# Reshaping an antibody Fv against a Peptoniphilus nitroreductase family protein

The target, a nitroreductase family protein from Peptoniphilus (possibly a single domain of it): MEINNFETLENYGVFDVFSSVRYAPSHKNFQPWRFVLKGSEVHAYMVKSDEDSRSLIDMGVILFYMEEMLKTMGIEKKWTIDLKDDGKYYYIGSFTL

The starting antibody Fv: VH: EVQLLESGGDLIQPGGSLRLSCAASGVTLSNKVMSWVRQAPGKGLEWVSIILAFGTTNYADSVKGRFTISRDNSKNTLYLQMHSLRAEDTAVYYCARFRSGIGMDVWGKGTTVTVSS VL: DIVMTQSPSFLSASVGDRVTITCRASQGIGSYLAWYQQKPGKAPKLLIQAASKLRSGVPSRFSGSGSGTEFTLTISSLQPEDFATYYCQQDDYLPFTFGQGTKVEIK

A model of the two together, with the target as the first chain:
């Protein structure tokens, strides 16, 4: 459940956004965010832990930063939030490139 | 066609300061993830520092508080400012472009820092 | 910190030999594992990304496999230009960490 379609990210010119976002600061360096590309749809997941409330704050910050980073590149997209328990992860939301 | 060229390595006494430069061509550094990696004589590779696309930085514990990574977008150049240098900082320093899930896919030739009395 | 342990540290082999180098991570890293080749006096060269994906221009005799904590680099028929030091590196979490290296020398 990790981004593994580098050609698609390159074609949209957004690879470096995802390279940067993965290593952004987080509580205890949990890096709770996981991104999956399905076609042109970006889906965000949160890794479960005993610190879920702190990780949710980190998710909010990173989703906002991603919107702002894309905006500076001329890509104005907003996350559609849809919180679900998806077994191993929590699903957070998506947007279409 | 992407090339990285380091400079600024020198012989310096313990406690001294030095600034390394990494000039890039064929790529604009301003939105790239860039890293410094070092290699002490006869030893393996050690990650030193990273600067993310929008300026956030991180450092290995061994250099934290002493080294600062930065870039000057107008000169398309990455820097490593080093202070309070120690003998164990003696190494060849490489700058590299990093891409998540790929690795360090472009490397410079390296510049040598020797910290000795 | 994720400790990356390579084995063996040193390997003596003949041209034509099949060579296998292993790399173990102290915690699961998915497929966030790169392999580098370094010749004396030169910068490292990225060979394999994402544990198993060969970089463009790298000979097909090189292959990588594994996920999680255990990874291998295999050279199916060693050539004279393959005598070098090989490093694995995880990029799942900061700080990025390298294995200690495997030096492959001519027997």
């Amino acid at each position: 459940m990790e981004i593994n379609n580098f050609e698609t990210l390159e074609n949209y010119g957004v690879f470096d956004v995802f390279s940067s976002v993965r290593y952004a600061p987080s509580h205890k360096n949990f890096q709770p965010w996981r991104f999956v590309l399905k076609g042109s749809e970006v889906h965000a997941y949160m890794v479960k832990s005993d610190e879920d409330s702190r990780s949710l704050i980190d998710m909010g910050v990173i989703l906002f930063y991603m919107e702002e980073m894309l905006k500076t590149m001329g890509i104005e997209k907003k996350w559609t939030i849809d919180l679900k328990d998806d077994g191993k992860y929590y699903y957070i939301g998506s947007f279409t490139l | 066609e992407v090339q990285l060229l380091e400079s600024g390595g020198d012989l310096i006494q313990p406690g001294g300061s030095l600034r390394l430069s990494c000039a890039a061509s064929g790529v604009t550094l301003s939105n790239k993830v860039m890293s410094w990696v070092r290699q002490a004589p006869g030893k393996g590779l050690e990650w030193v520092s990273i600067i993310l696309a929008f300026g956030t930085t991180n450092y290995a514990d061994s250099v934290k508080g002493r080294f600062t990574i930065s870039r000057d977008n107008s000169k398309n150049t990455l820097y490593l400012q080093m202070h309070s240098l120690r003998a164990e900082d003696t190494a060849v320093y490489y700058c590299a472009r990093f891409r998540s899930g790929i690795g360090m896919d472009v490397w410079g030739k390296g510049t040598t820092v020797t910290v000795s009395s | 910190d994720i400790v990356m342990t390579q084995s063996p540290s040193f390997l003596s082999a003949s041209v034509g030999d099949r060579v296998t180098i292993t790399c173990r991570a102290s915690q699961g890293i998915g497929s966030y594992l790169a392999w580098y080749q370094q010749k004396p006096g030169k910068a490292p060269k990225l060979l394999i990304q994402a544990a198993s994906k060969l970089r463009s221009g790298v000979p097909s005799r090189f292959s990588g496999s594994g996920s999680g904590t255990e990874f291998t680099l295999t050279i199916s028929s060693l050539q004279p230009e393959d005598f070098a030091t090989y490093y694995c590196q995880q990029d799942d979490y900061l700080p990025f960490t390298f294995g200690q290296g495997t030096k492959v020398e001519i027997k």

The site was largely helical, spanning target F15 to Y23, with F6, E10 and I62 to M73 nearby and loop residues such as I3 and A24 alongside. Residues are numbered sequentially along each chain, not by an antibody scheme. Nothing was tested at the bench: all structures and binding effects here are model predictions.

## Trial 1

Heavy-chain S100N/G101W with light-chain Y32P made predicted affinity fall sharply. Heavy-chain S100 had hydrogen-bonded to target S19 and Y23, and light-chain Y32 to target E2 and R22. The variant could not be placed reliably, so crowding by the tryptophan and loss of the tyrosine's bonds remain only possible causes.

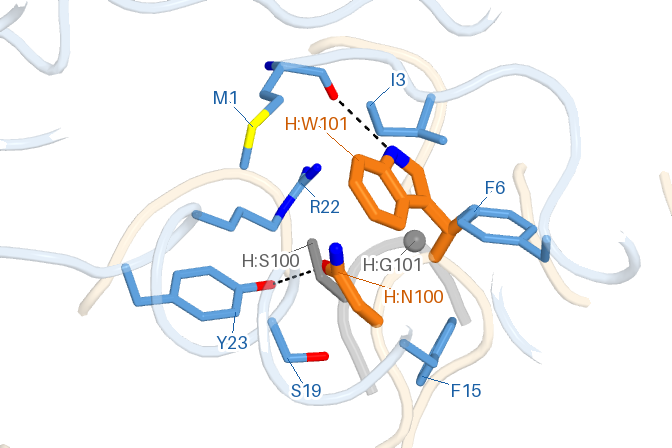
Heavy-chain S100N/G101W near target F6, S19 and Y23, with old side chains gray, new ones orange and target residues blue. Throughout, dashed lines are the polar contacts of just the one model drawn; a bond that most other predictions lack is treated as absent in the text.

## Trial 2

Heavy-chain K32H/V33Y/L52M scored far below the working design. K32 had formed a salt bridge with target D16, while V33 and L52 lay against target S20. Histidine is mostly uncharged and tyrosine much bulkier than valine, but no dependable complex emerged to show which mattered.

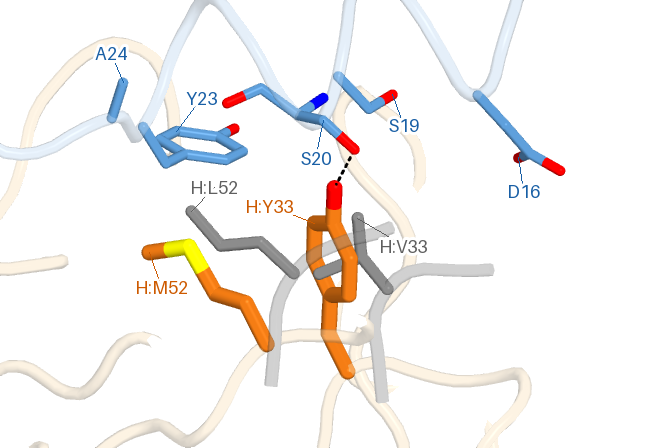
Heavy-chain V33Y/L52M near target S19, S20 and Y23.

## Trial 3

With heavy-chain L52T/F54V and light-chain D92W, predicted binding was much weaker. The heavy-chain replacements shrank the side chains facing target Y23 and M69, and the light-chain one removed the charge paired with target R22. The binding geometry was too uncertain to apportion blame.

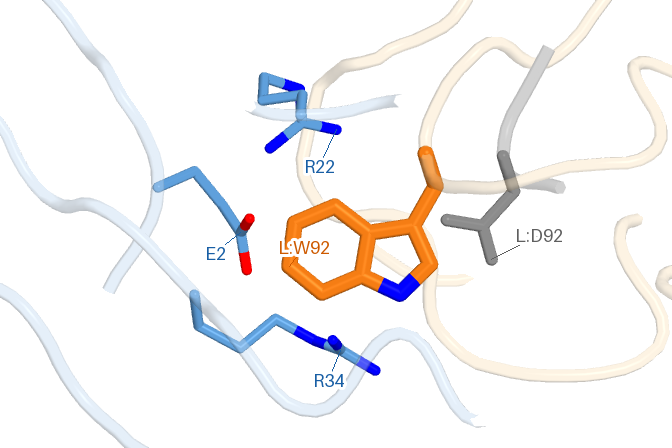
Light-chain D92W beside target E2, R22 and R34.

## Trial 4

Heavy-chain A53P alone was predicted to be harmful. Proline, which has no backbone NH, touched target S20 and M69 but lost alanine's backbone hydrogen bond to S20. Heavy-chain R99 gained a salt bridge to target D16, while contacts with target S19 and Q31 disappeared. In this setting the losses apparently outweighed the gains.

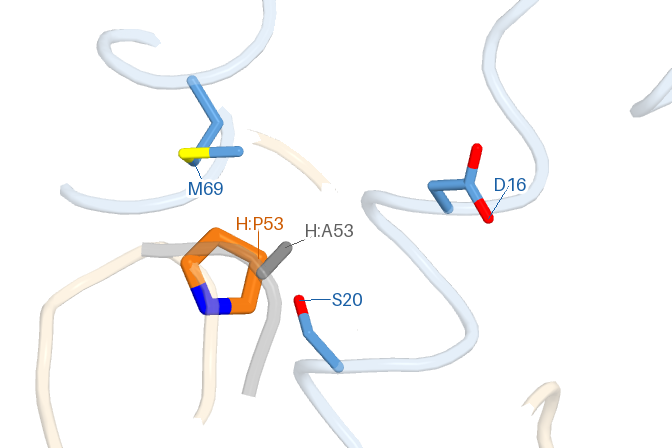
Heavy-chain A53P with target D16, S20 and M69.

## Trial 5

Predicted affinity fell with light-chain D92W alone. Tryptophan rested against target R22 and R34 and made a backbone hydrogen bond to R22. However, the salt bridge to R22 and backbone bond to target Q31 were gone, as was light-chain Y32's bond to R22. The ring seemingly could not repay those polar losses here.

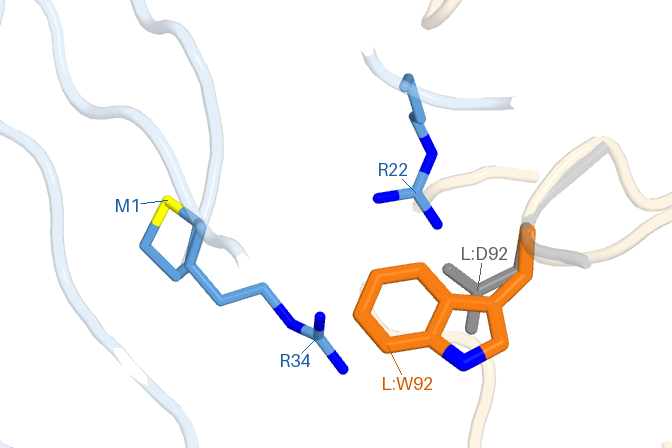
Light-chain D92W with target R22 and R34.

## Trial 6

Light-chain F96K scored far below the working design and left no trustworthy model of the complex. Phenylalanine had lain against target Y23. Lysine probably failed by putting a charge where an aromatic ring had supplied a nonpolar surface.

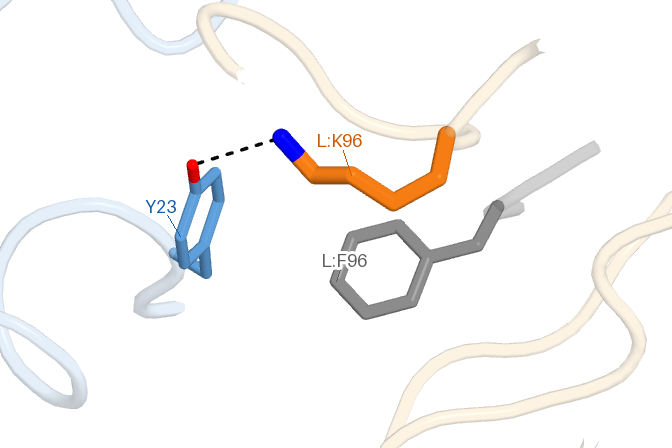
Light-chain F96K beside target Y23.

## Trial 7

Light-chain Y32F/Q49F/Y93R gave weaker predicted binding. Lacking a hydroxyl, F32 still touched target R22 but no longer hydrogen-bonded to it or to E2. Light-chain R93 gave up the contact with target Q31, and position 49 only grazed target F6 before and after. The lost contacts plausibly explain the decline, though no replacement was isolated.

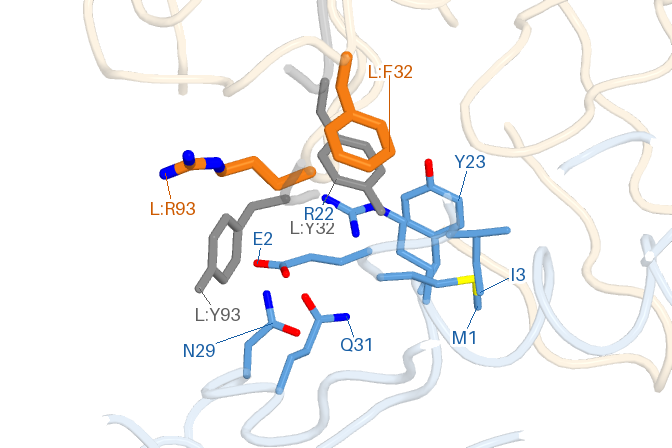
Light-chain Y32F/Y93R near target E2, R22, Y23 and Q31.

## Trial 8

Light-chain D92N lowered predicted affinity. Asparagine hydrogen-bonded to target R22 through both side chain and backbone but could not form a salt bridge, and the light chain's contacts with target Q31 lapsed. As in trial 5, losing the charge with no help elsewhere appeared costly.

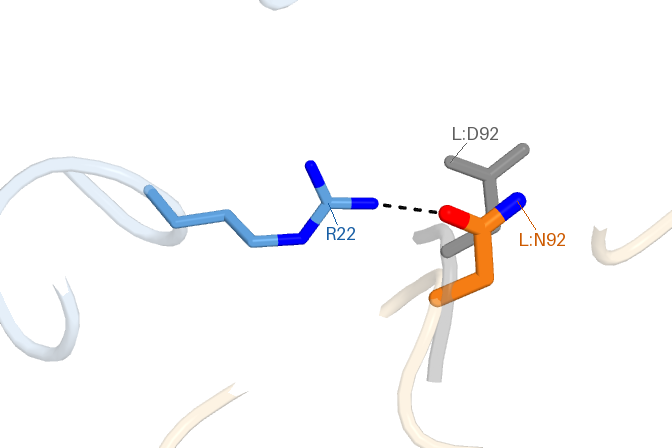
Light-chain D92N beside target R22.

## Trial 9

Heavy-chain F98R/R99G/I102V with light-chain Y93W was predicted to be very harmful. Heavy-chain F98 had touched target Y23, R99 had paired with target E10, and both R99 and I102 had covered target F15. Stripping so much from CDR-H3 may explain the result, but the new contacts could not be resolved.

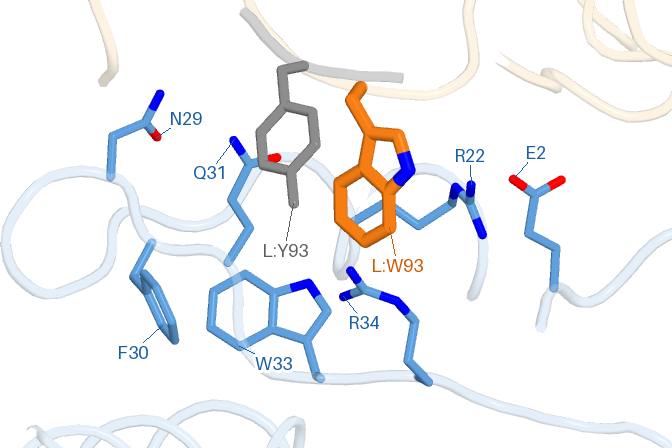
Light-chain Y93W near target N29, Q31 and W33.

## Trial 10

Predicted affinity dropped steeply for heavy-chain A53P/R99K with light-chain Y32F, and the Fv had no convincing placement. The proline and phenylalanine removed hydrogen-bonding groups used at target S20, E2 and R22. Lysine kept the charge but may have matched target E10 and F15 less well than arginine's broad, flat tip.

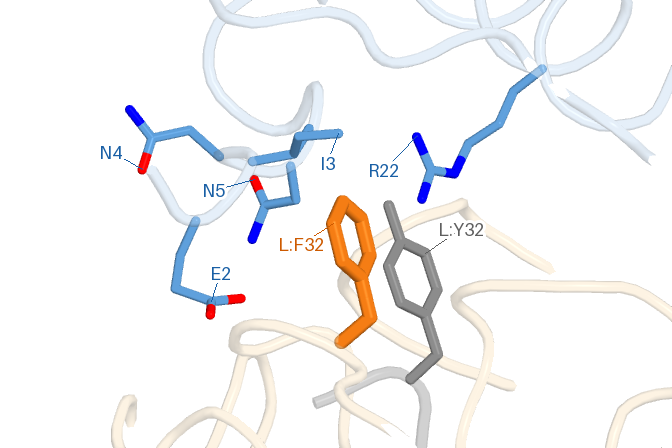
Light-chain Y32F near target E2, I3 and R22.

## Trial 11

Heavy-chain A53P/F54W/S100G/I102F scored above the working design and replaced it. Where F54 had touched only target M69, tryptophan also reached S20, V21, I62 and Y65. Heavy-chain F102 extended its coverage from target F15 to I3 and F6. P53 again met target S20 and M69, and R99 again bridged to target D16.

Glycine surrendered serine's hydrogen bonds to target S19 and Y23, and heavy-chain V33 pulled away from S19 and S20. The larger rings likely buried enough hydrophobic surface to compensate, although the credit belongs to the set.

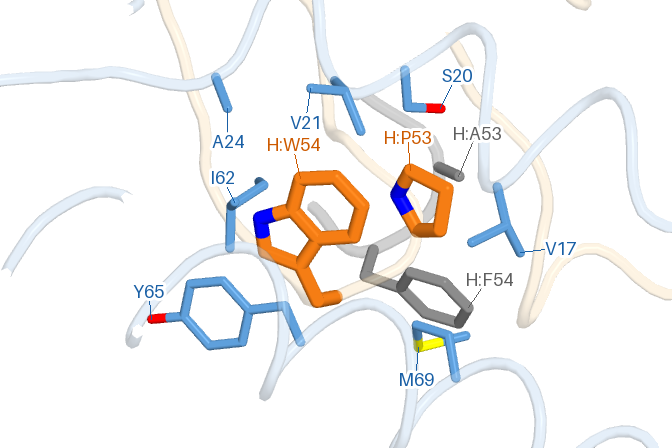
Heavy-chain F54W/A53P among target S20, V21, I62, Y65 and M69.

## Trial 12

Heavy-chain V33I raised predicted affinity and was carried forward. Valine had by now been only brushing target S20, and isoleucine, one carbon larger, settled against it. This isolated replacement probably filled a small gap.

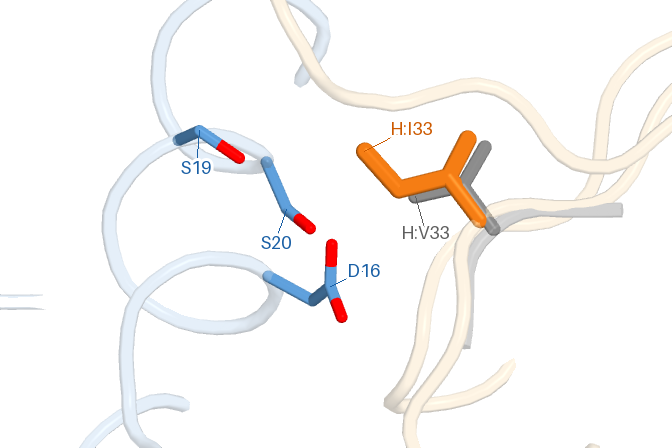
Heavy-chain V33I beside target S19 and S20.

## Trial 13

Heavy-chain P53A/W54F/F98I/G100F made predicted binding far weaker, with no reliable bound arrangement. Two replacements reversed changes from trial 11, including the tryptophan that reached target V21, I62 and Y65. The others took a ring away from target Y23 and added one where glycine had sat close to target F15, S19 and Y23. Lost contact and crowding were both plausible.

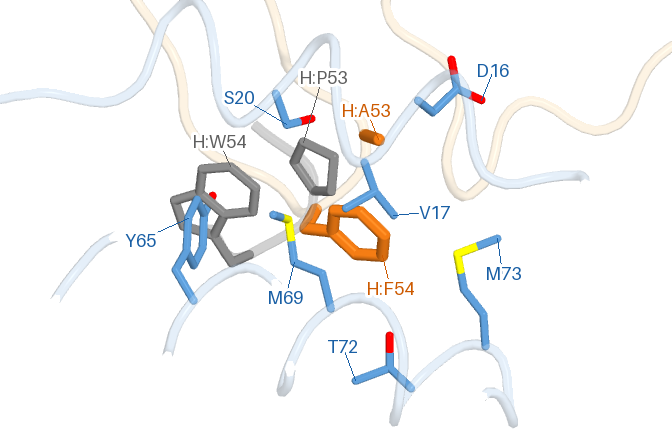
Heavy-chain W54F/P53A near target S20, Y65 and M69.

## Trial 14

Heavy-chain W54F/G101V with light-chain Y32E scored far below the working design. Besides shrinking the ring at heavy-chain 54, it added a branched side chain at G101, whose backbone now hydrogen-bonded to target Y23. It also removed the light-chain tyrosine lying against target R22. Glutamate could in principle pair with that arginine, but the model was too unsure to say.

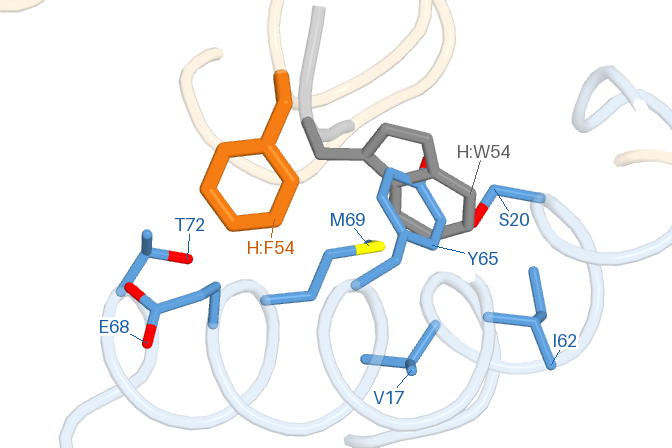
Heavy-chain W54F near target S20, I62, Y65 and M69.

## Trial 15

Heavy-chain N31F/K32Y with light-chain D92W was predicted to be helpful, and became the working design. Heavy-chain F31 touched target M69 as well as M73, and methionines make good partners for an aromatic ring. Heavy-chain Y32 kept the contact with target D16, where lysine had already lost its salt bridge. Heavy-chain I33 and W54 also reached target Y23 and V17, respectively.

Light-chain W92 gave up the salt bridge to target R22 but lay against it and kept the backbone hydrogen bond. Given trial 5, it either suited the altered interface or was offset by the heavy-chain gains.

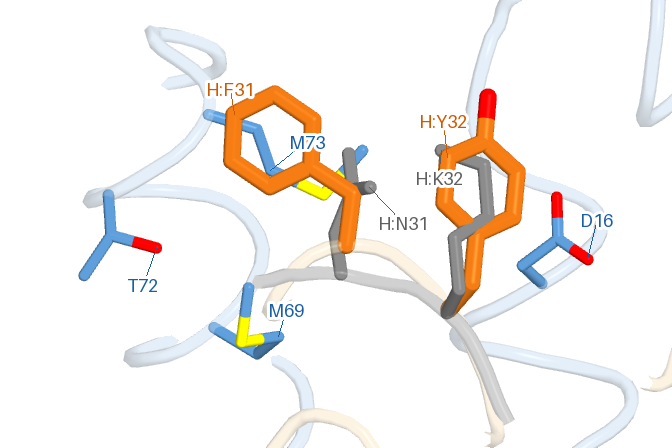
Heavy-chain N31F/K32Y with target D16, M69 and M73.

## Trial 16

For heavy-chain S30R/I33P/R99K with light-chain F96V, predicted affinity fell a long way. Heavy-chain S30 had hardly met target M69, but I33 had touched target S20 and Y23, and R99 had bridged target E10 and D16. Light-chain F96 had also lain against Y23. Disturbing these together may have unseated the Fv, though no credible complex was available to confirm it.

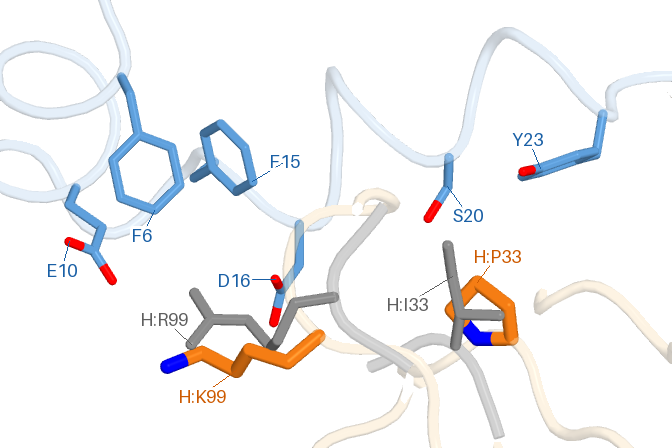
Heavy-chain R99K/I33P near target E10, D16, S20 and Y23.

## The final design

The best design came from trial 15 and carried heavy-chain N31F/K32Y/V33I/A53P/F54W/S100G/I102F and light-chain D92W. Its predicted binding was far stronger than the starting Fv's, and its interface was modelled with confidence.

Its sequence: VH: EVQLLESGGDLIQPGGSLRLSCAASGVTLSFYIMSWVRQAPGKGLEWVSIILPWGTTNYADSVKGRFTISRDNSKNTLYLQMHSLRAEDTAVYYCARFRGGFGMDVWGKGTTVTVSS VL: DIVMTQSPSFLSASVGDRVTITCRASQGIGSYLAWYQQKPGKAPKLLIQAASKLRSGVPSRFSGSGSGTEFTLTISSLQPEDFATYYCQQDWYLPFTFGQGTKVEIK

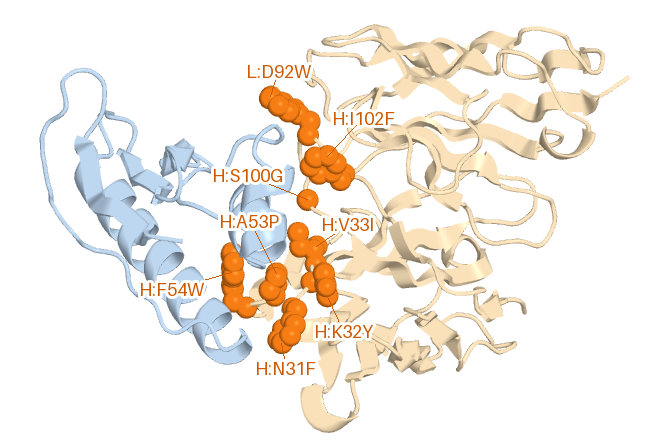
The whole final complex, with the target pale blue, the binder pale orange and side chains that differ from the start shown as orange spheres.

## What this target wants

The predictions favored a hydrophobic surround for target Y23, built from heavy-chain I33, L52 and F98 and light-chain L94 and F96, with backbone hydrogen bonds from heavy-chain G101 and light-chain D91. They also favored, in combination, aromatic side chains on the nonpolar patches: heavy-chain W54 at target V17, V21, I62 and Y65, F31 at target M69 and M73, and F102 at target I3, F6 and F15. Heavy-chain R99 supplied the positive charge for target E10 and D16, and light-chain Y32 lay against target R22.

The clearest thing to avoid was lysine at light-chain 96. Every variant that replaced heavy-chain L52, F98, R99 or G101, or light-chain Y32, also scored lower, though always alongside other changes. Heavy-chain A53P and light-chain D92W were each predicted to be harmful alone yet belonged to improved combinations, so the predictions support them only in that company.